# Side-chain replacements in a minibinder against a bacterial dehydratase

The binder covers a largely hydrophobic surface of 3-hydroxyacyl-[acyl-carrier-protein] dehydratase, an enzyme of bacterial fatty acid synthesis. The site spans several strands, the C-terminal tail and a neighbouring patch of loop and helix, and the 63-residue binder meets it mainly with helices 1 and 3.

Target sequence: MAGTRNIEILLPHRSPFLFVDEIISCDDEGSVSKRKFTEKDFFFRGHFPKYPVVPGMILVEAMAQAGGAALSFQRKFEEGSLYFLGTVDKVKFRKQVRPGDIVRMEIKNLRVSKNMIKQSGKAYVGGTLCAEAEWMCLVGITV

Starting binder: GLSPEDMDAEGARVVPLASKILRRMKAEPDPEKVLRIIEEAVAEEPNVKFGLYIAFMKRFLNQ

Backbone model:
């Protein structure tokens, strides 16, 4: 299935806390998305001033946003649904992601239910595996 | 992991709880008091931990 760059219709997140640029493709089993991290991302000012690196938990959040956006794009959930990150498991950070890197996120749908989804993901820069994780998101939160 | 039926039940239980906690956090302007709300919530329901701290960071650390 062809993807989309219109992520703001799919998610409630906005700059500076939106970490998906494009869904490249998706199907019932998963999705592929990407995000270019740049020096303008707010966390680089503090993490770390002399050696900017994307914090590991931002990479996990980015993958969770990508996985959720793809489900909304496929109409598994309403457009604009919040994918609230609940648990994170099997986390491994293998290579640092720096300003200028384009991160490719490959997501698998492990379980999709009414109010809870479980996914896994791998994040790559230039074909090199940088991060992997498994997570659960809650869907349907109201504030 | 959980069966589909167990995931439906767990989601139905936890989503309203997470919603209530987030409303309490939104009503509290003091970031130190918000952190205490998060710590209390996580002690009872560890499965909301990452989402609550992400909500905190979004509100107080990227302004």
């Amino acid at each position: 299935m062809a993807g989309t760059r219109n992520i703001e219709i799919l998610l409630p997140h906005r700059s500076p806390f939106l970490f998906v640029d494009e869904i490249i493709s998706c199907d019932d089993e998963g999705s592929v998305s990407k995000r270019k991290f740049t020096e303008k991302d707010f966390f680089f000012r503090g993490h770390f001033p002399k050696y900017p690196v994307v914090p590991g938990m931002i990479l996990v959040e980015a993958m969770a946003q990508a996985g959720g956006a793809a489900l909304s794009f496929q109409r598994k959930f309403e457009e604009g649904s919040l994918y609230f990150l609940g648990t994170v498991d099997k986390v491994k950070f293998r290579k640092q992601v720096r300003p200028g890197d384009i991160v490719r996120m490959e997501i698998k749908n492990l379980r999709v239910s009414k109010n809870m989804i479980k996914q896994s993901g791998k994040a790559y820069v230039g074909g090199t595996l940088c991060a992997e994780a498994e997570w659960m998101c809650l869907v349907g939160i109201t504030v | 992991g959980l069966s589909p039926e167990d995931m439906d039940a767990e989601g139905a239980r936890v989503v309203p709880l997470a919603s209530k906690i987030l409303r309490r956090m939104k009503a509290e302007p003091d970031p130190e008091k918000v952190l205490r709300i998060i710590e209390e919530a996580v002690a009872e329901e560890p499965n909301v931990k990452f989402g609550l701290y992400i909500a905190f960071m979004k509100r107080f650390l990227n302004q």

All structures and binding effects here are computed, not measured. Each mutant is made from the best design so far, the template, and compared with it. Replacements are always in the binder.

## N to A at position 62

Honestly, this mutant looks like an improvement in predicted binding. In helix 3, N62 lies against target P16 and F42, whereas alanine touches target F17 and F42. A small nonpolar group probably suits these rings better than an amide, even though binder I54 loses contact with target L85. A62 is carried forward.

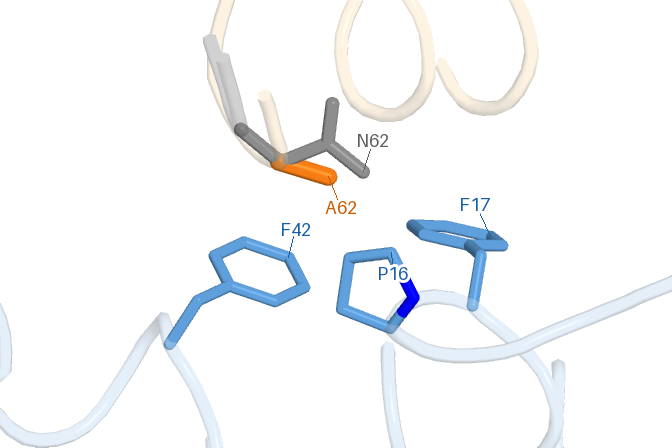
N to A at position 62, with the old side chain gray, the new one orange, and target P16, F17 and F42 blue. The close-ups each come from a single predicted structure, whose polar contacts are dashed; the text goes by what most predictions agree on, which may be fewer bonds.

## E to P at position 10 and F to W at position 50

Predicted binding after these replacements: sharply reduced. In the template, E10 rests on target M116 and F50 on target L85, T87 and V88, but the mutant cannot be placed reliably. Proline may disrupt helix 1 and tryptophan may crowd the target strand; the two effects are not separable.

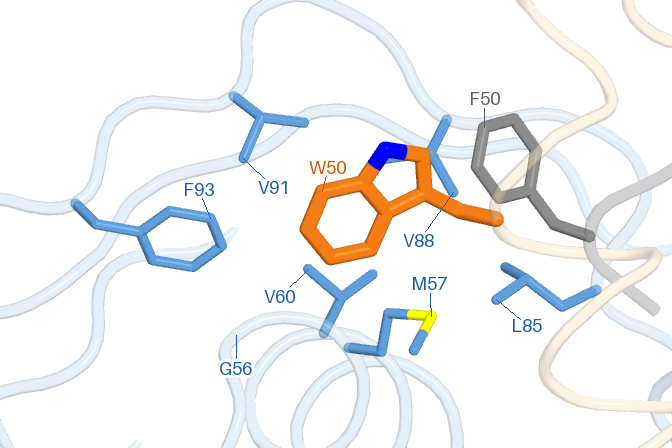
F to W at position 50, near target M57, L85 and V88.

## D to Y at position 8 and G to I at position 51

Per the model, this pair probably impairs recognition severely, leaving no trustworthy binding mode. Binder D8 normally hydrogen-bonds to target S113 and the K114 backbone, while G51 makes a backbone-to-backbone hydrogen bond with target L85. Tyrosine could spoil the first arrangement, and branched isoleucine could force the second apart.

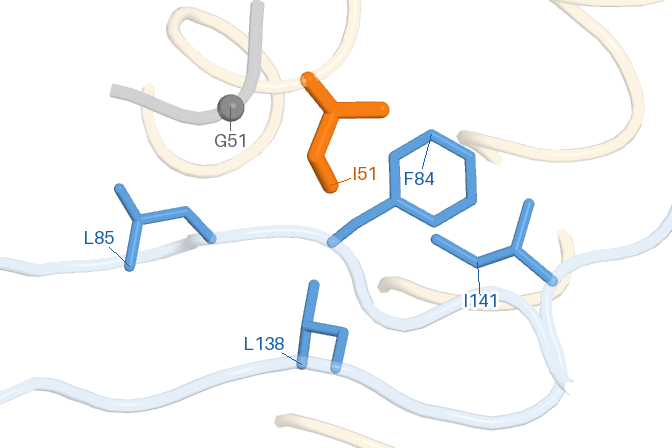
G to I at position 51, with target F84, L85, L138 and I141.

## S to Q at position 19

Our model estimates that this replacement leaves binding about the same. Glutamine keeps serine's hydrogen bond to the target T142 backbone and adds packing there. Binder R23, however, lets go of target T142 and V143, perhaps cancelling the gain, and binder N47 shifts from target T87 to M136. The template keeps serine.

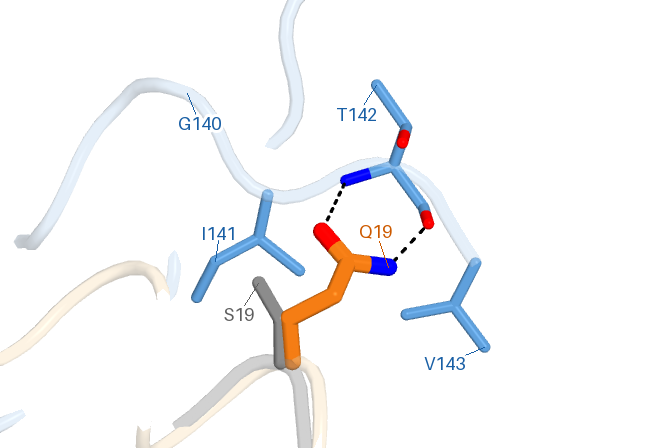
S to Q at position 19, beside target G140 through V143.

## V to L at position 14

The modelled interaction gains strength over the template. Both side chains reach from helix 1 to target L138, but with leucine, binder A18 and V48 also meet target F84. The longer side chain, which favors helices more than valine does, may seat the binder better, although D8 loses its hydrogen bond to target S113. L14 joins the template.

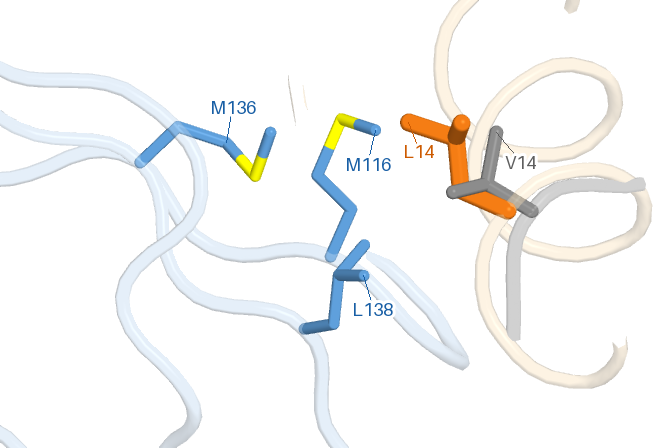
V to L at position 14, with target M116, M136 and L138.

## E to D at position 10 and L to A at position 52

Honestly, this mutant looks like a long step backward in the prediction, and no dependable complex emerges. Aspartate shortens the side chain that lies on target M116, and alanine removes most of the one covering target F84. Lost hydrophobic packing is a plausible cause, but either replacement could be responsible.

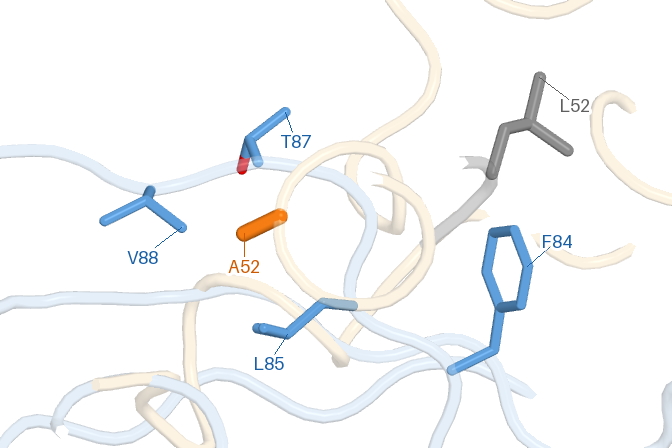
L to A at position 52, overlaid on the template's pose, with target F84, L85, T87 and V88.

## G to F at position 51

Computed binding after this single replacement: greatly reduced. The binder no longer finds a convincing orientation. Glycine's hydrogen bond to target L85 brings the two backbones close together, apparently leaving no room for a ring.

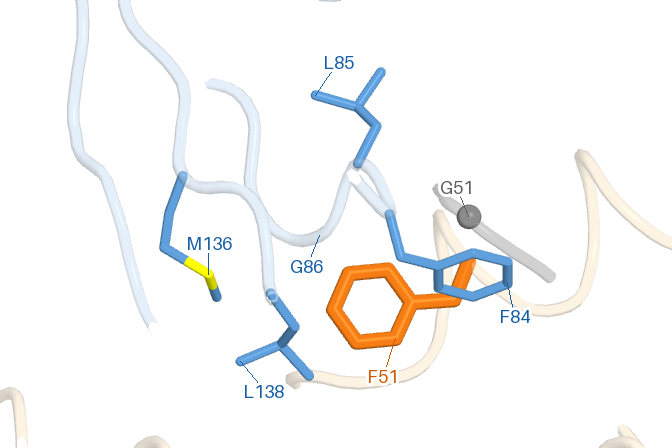
G to F at position 51, among target F84, L85, G86, M136 and L138.

## G to A at position 51

Per the model, alanine probably impairs recognition severely too. An added methyl group is enough to make the placement uncertain, which suggests that the close approach to target L85 depends on having no side chain at all.

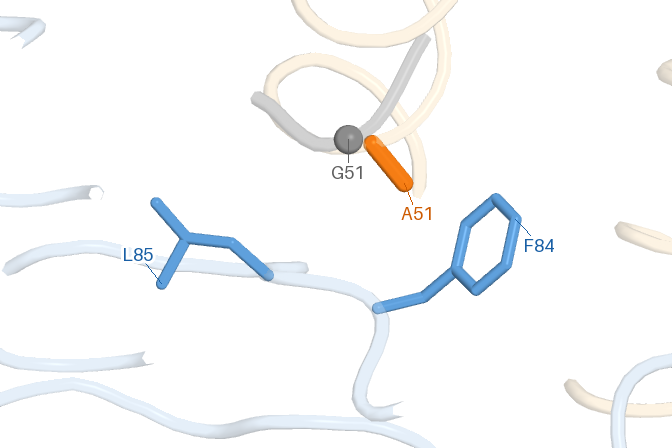
G to A at position 51, beside target F84 and L85.

## L to F at position 14 and M to F at position 57

Our model estimates that these replacements greatly diminish binding. F14 still touches target L138, but F57 makes no lasting contact where binder M57 nestles among target F17, F42 and I58. Binder L22 also loses target I141. A rigid ring may fit that patch less well than flexible methionine, though position 14 may share the blame.

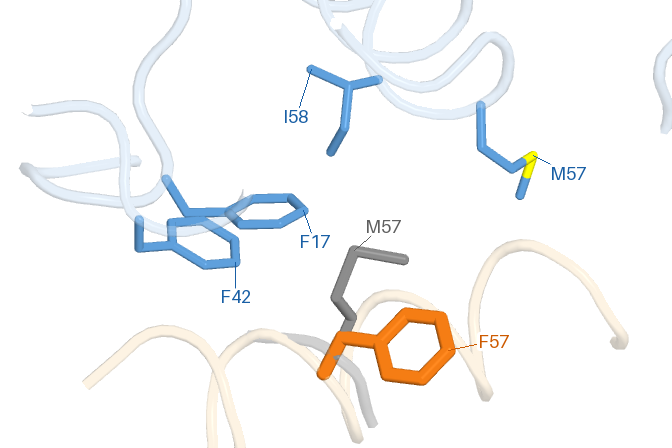
M to F at binder position 57, with target F17, F42, M57 and I58.

## L to G at position 2 and F to A at position 50

The predicted interaction keeps roughly the strength of the template, which is retained. L2 only grazes target R111, whereas glycine hydrogen-bonds to it through the backbone. A50 keeps target L85, gives up target M57, T87 and V88, and gains a backbone hydrogen bond with target G86. The new bonds may offset the lost packing, which also thins around target F84 and I141.

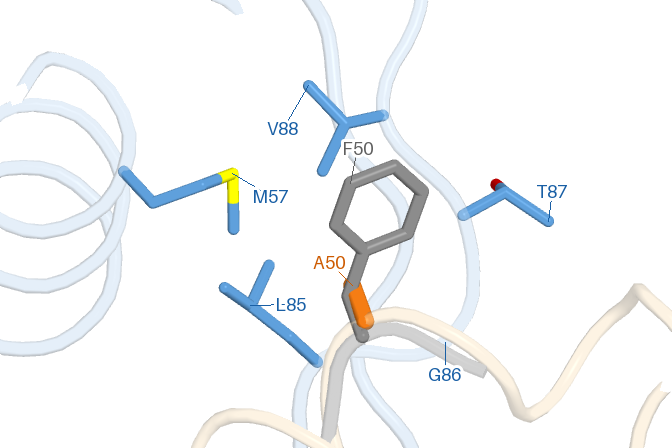
F to A at position 50, with target M57 and L85 through V88.

## M to W at position 7 and A to S at position 62

Honestly, this mutant looks like a wash for predicted binding. Tryptophan keeps methionine's contacts with target R111 and M116 and spreads onto I117, K118 and M136. Serine touches target F17 as well as F42, alanine's only partner in this template, while binder V48 leaves target F84. The wider footprint brings no evident benefit, and neither replacement is kept.

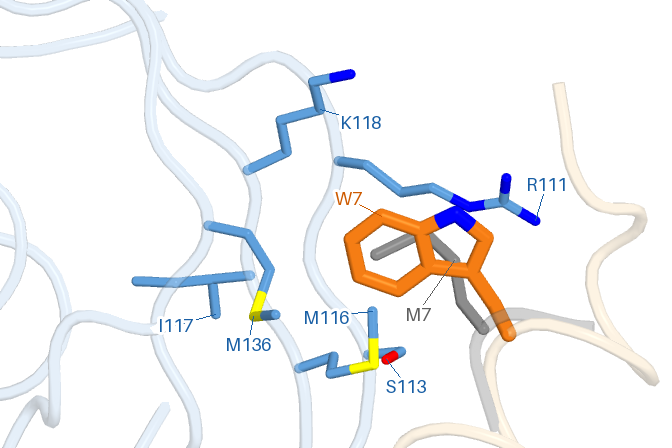
M to W at position 7, near target R111, M116, I117, K118 and M136.

## L to F at position 61

Expected binding after this replacement: unchanged, tentatively. Leucine and phenylalanine both just brush target F42 from helix 3, so the ring seems to find nothing more to bury. Leucine stays.

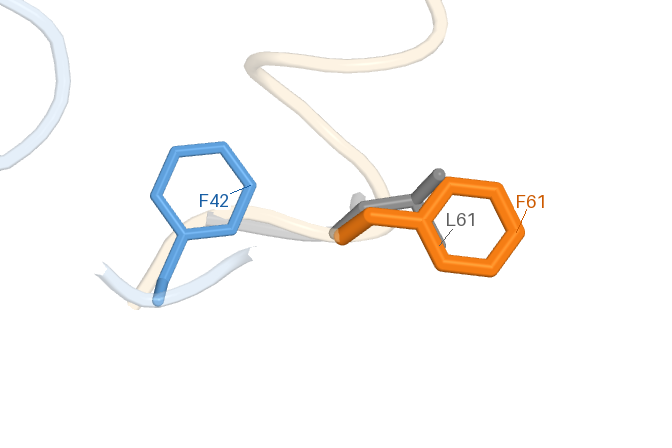
L to F at position 61, beside target F42.

## L to G at position 61

Per the model, glycine here probably impairs recognition. The marginal contact with target F42 persists and binder F50 even gains target G86, so the contacts do not explain the loss. Glycine's flexibility may destabilize helix 3.

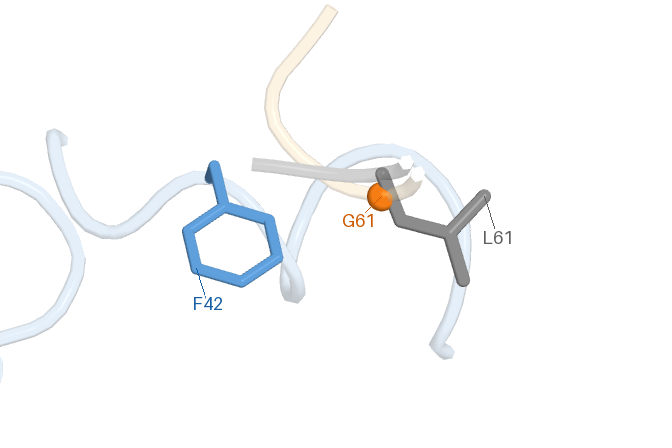
L to G at position 61, beside target F42.

## V to K at position 15

Our model estimates that lysine makes little difference to binding. It keeps valine's packing against target N115, L138 and I141, loses G140, and hydrogen-bonds to N115 and the V139 backbone. Binder D8 gains bonds to target S113 and K114, but E10 leaves target M116, and A18 and L22 leave target I141. Polar gains seem to balance packing losses, and valine remains.

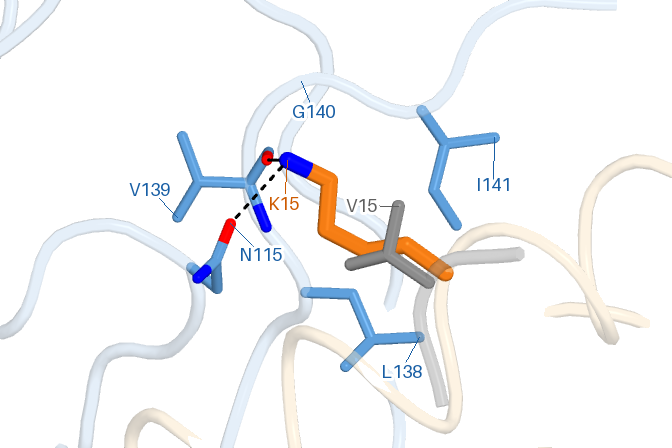
V to K at position 15, with target N115 and L138 through I141.

## G to N at position 51

The modelled interaction loses much of its strength against the template, with no reliable bound arrangement. Asparagine can adopt some of glycine's unusual backbone conformations, so its failure fits the idea that space beside target L85 is the constraint.

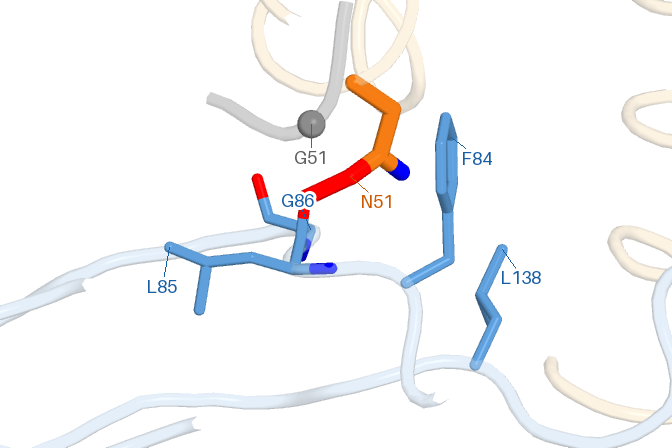
G to N at position 51, with target F84, L85, G86 and L138.

## L to M at position 22

Honestly, the prediction makes this look like an even trade. Methionine retains leucine's contacts with target F84 and V143 but misses I141. New contacts from binder M7, S19 and K26 to target S113, T142 and V143, respectively, may compensate. The template is unchanged.

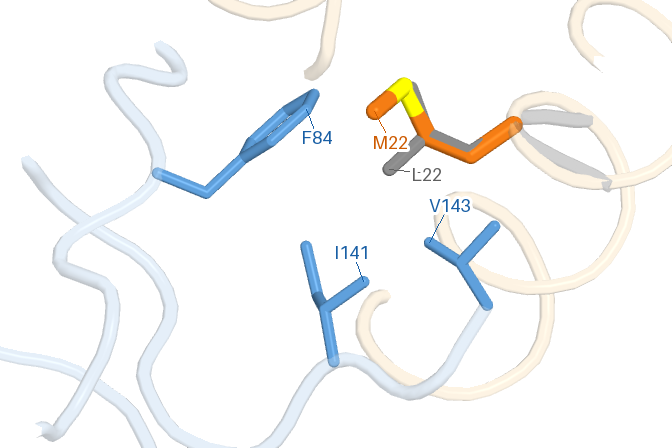
L to M at position 22, with target F84, I141 and V143.

## I to M at position 54 and K to E at position 58

Predicted binding after this pair: improved. M54 touches target F17, M57 and E61, just as isoleucine does. E58 keeps lysine's contact with target F17 and adds a hydrogen bond to target H13. A carboxylate is a good partner for histidine, but flexible methionine may also fit better, so neither earns the credit alone. Both enter the template.

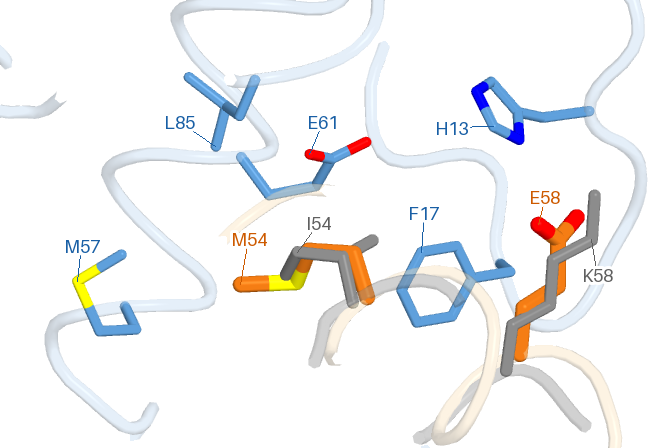
I to M at position 54 and K to E at position 58, with target H13, F17, M57, E61 and L85.

## V to L at position 48

Per the model, this replacement probably leaves recognition intact. Either side chain reaches target F84 from the binder's loop. With leucine, binder A18 loses that ring and F50 loses target T87, apparently at little cost. Valine stays.

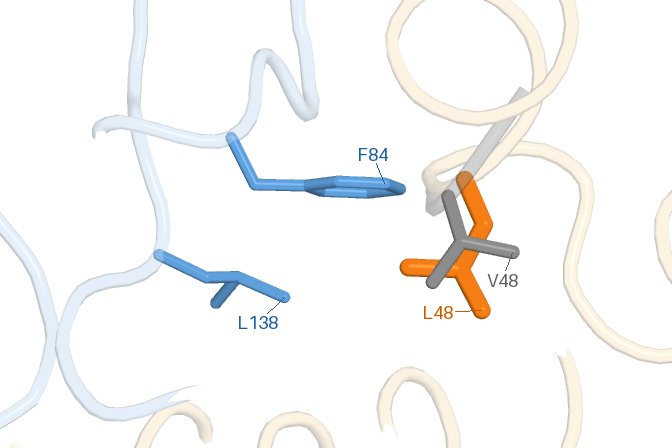
V to L at position 48, with target F84 and L138.

## What the predictions favor on this surface

The best design carries L14, M54, E58 and A62. Its interface is confidently modelled, and its predicted binding is far better than that of the starting binder.

Final binder: GLSPEDMDAEGARLVPLASKILRRMKAEPDPEKVLRIIEEAVAEEPNVKFGLYMAFMERFLAQ

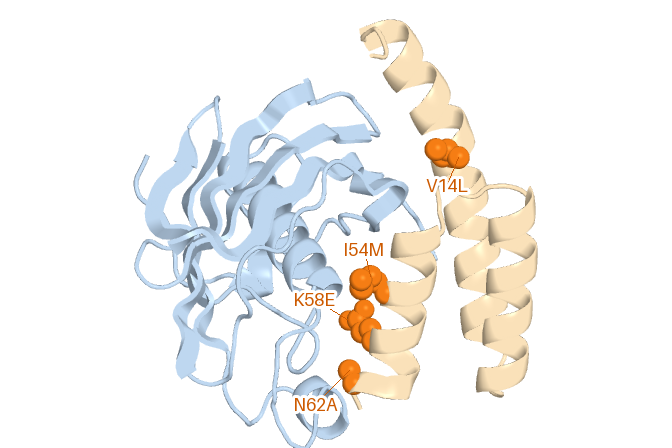
The final complex, with the target pale blue, the binder pale orange and the side chains that differ from the start as orange spheres.

Above all, the predictions favor glycine at binder position 51, bonded backbone to backbone with target L85. Around it, binder A18, L22, V48 and L52 make a nonpolar cover for target F84.

Along helix 1, they prefer leucine to valine at position 14, against target L138. Positions 15, 19 and 22, facing the target's tail, tolerate lysine, glutamine and methionine respectively, without gain. Along helix 3, they favor M54 together with E58 near target F17 and H13, and small alanine over asparagine at 62, beside target F42. The best design also keeps flexible M57 against those two rings.

The clearest things to avoid are a side chain at position 51 and glycine at 61. The pairs P10 with W50, D10 with A52, and F14 with F57 also fare badly in the predictions, though their individual effects remain unresolved.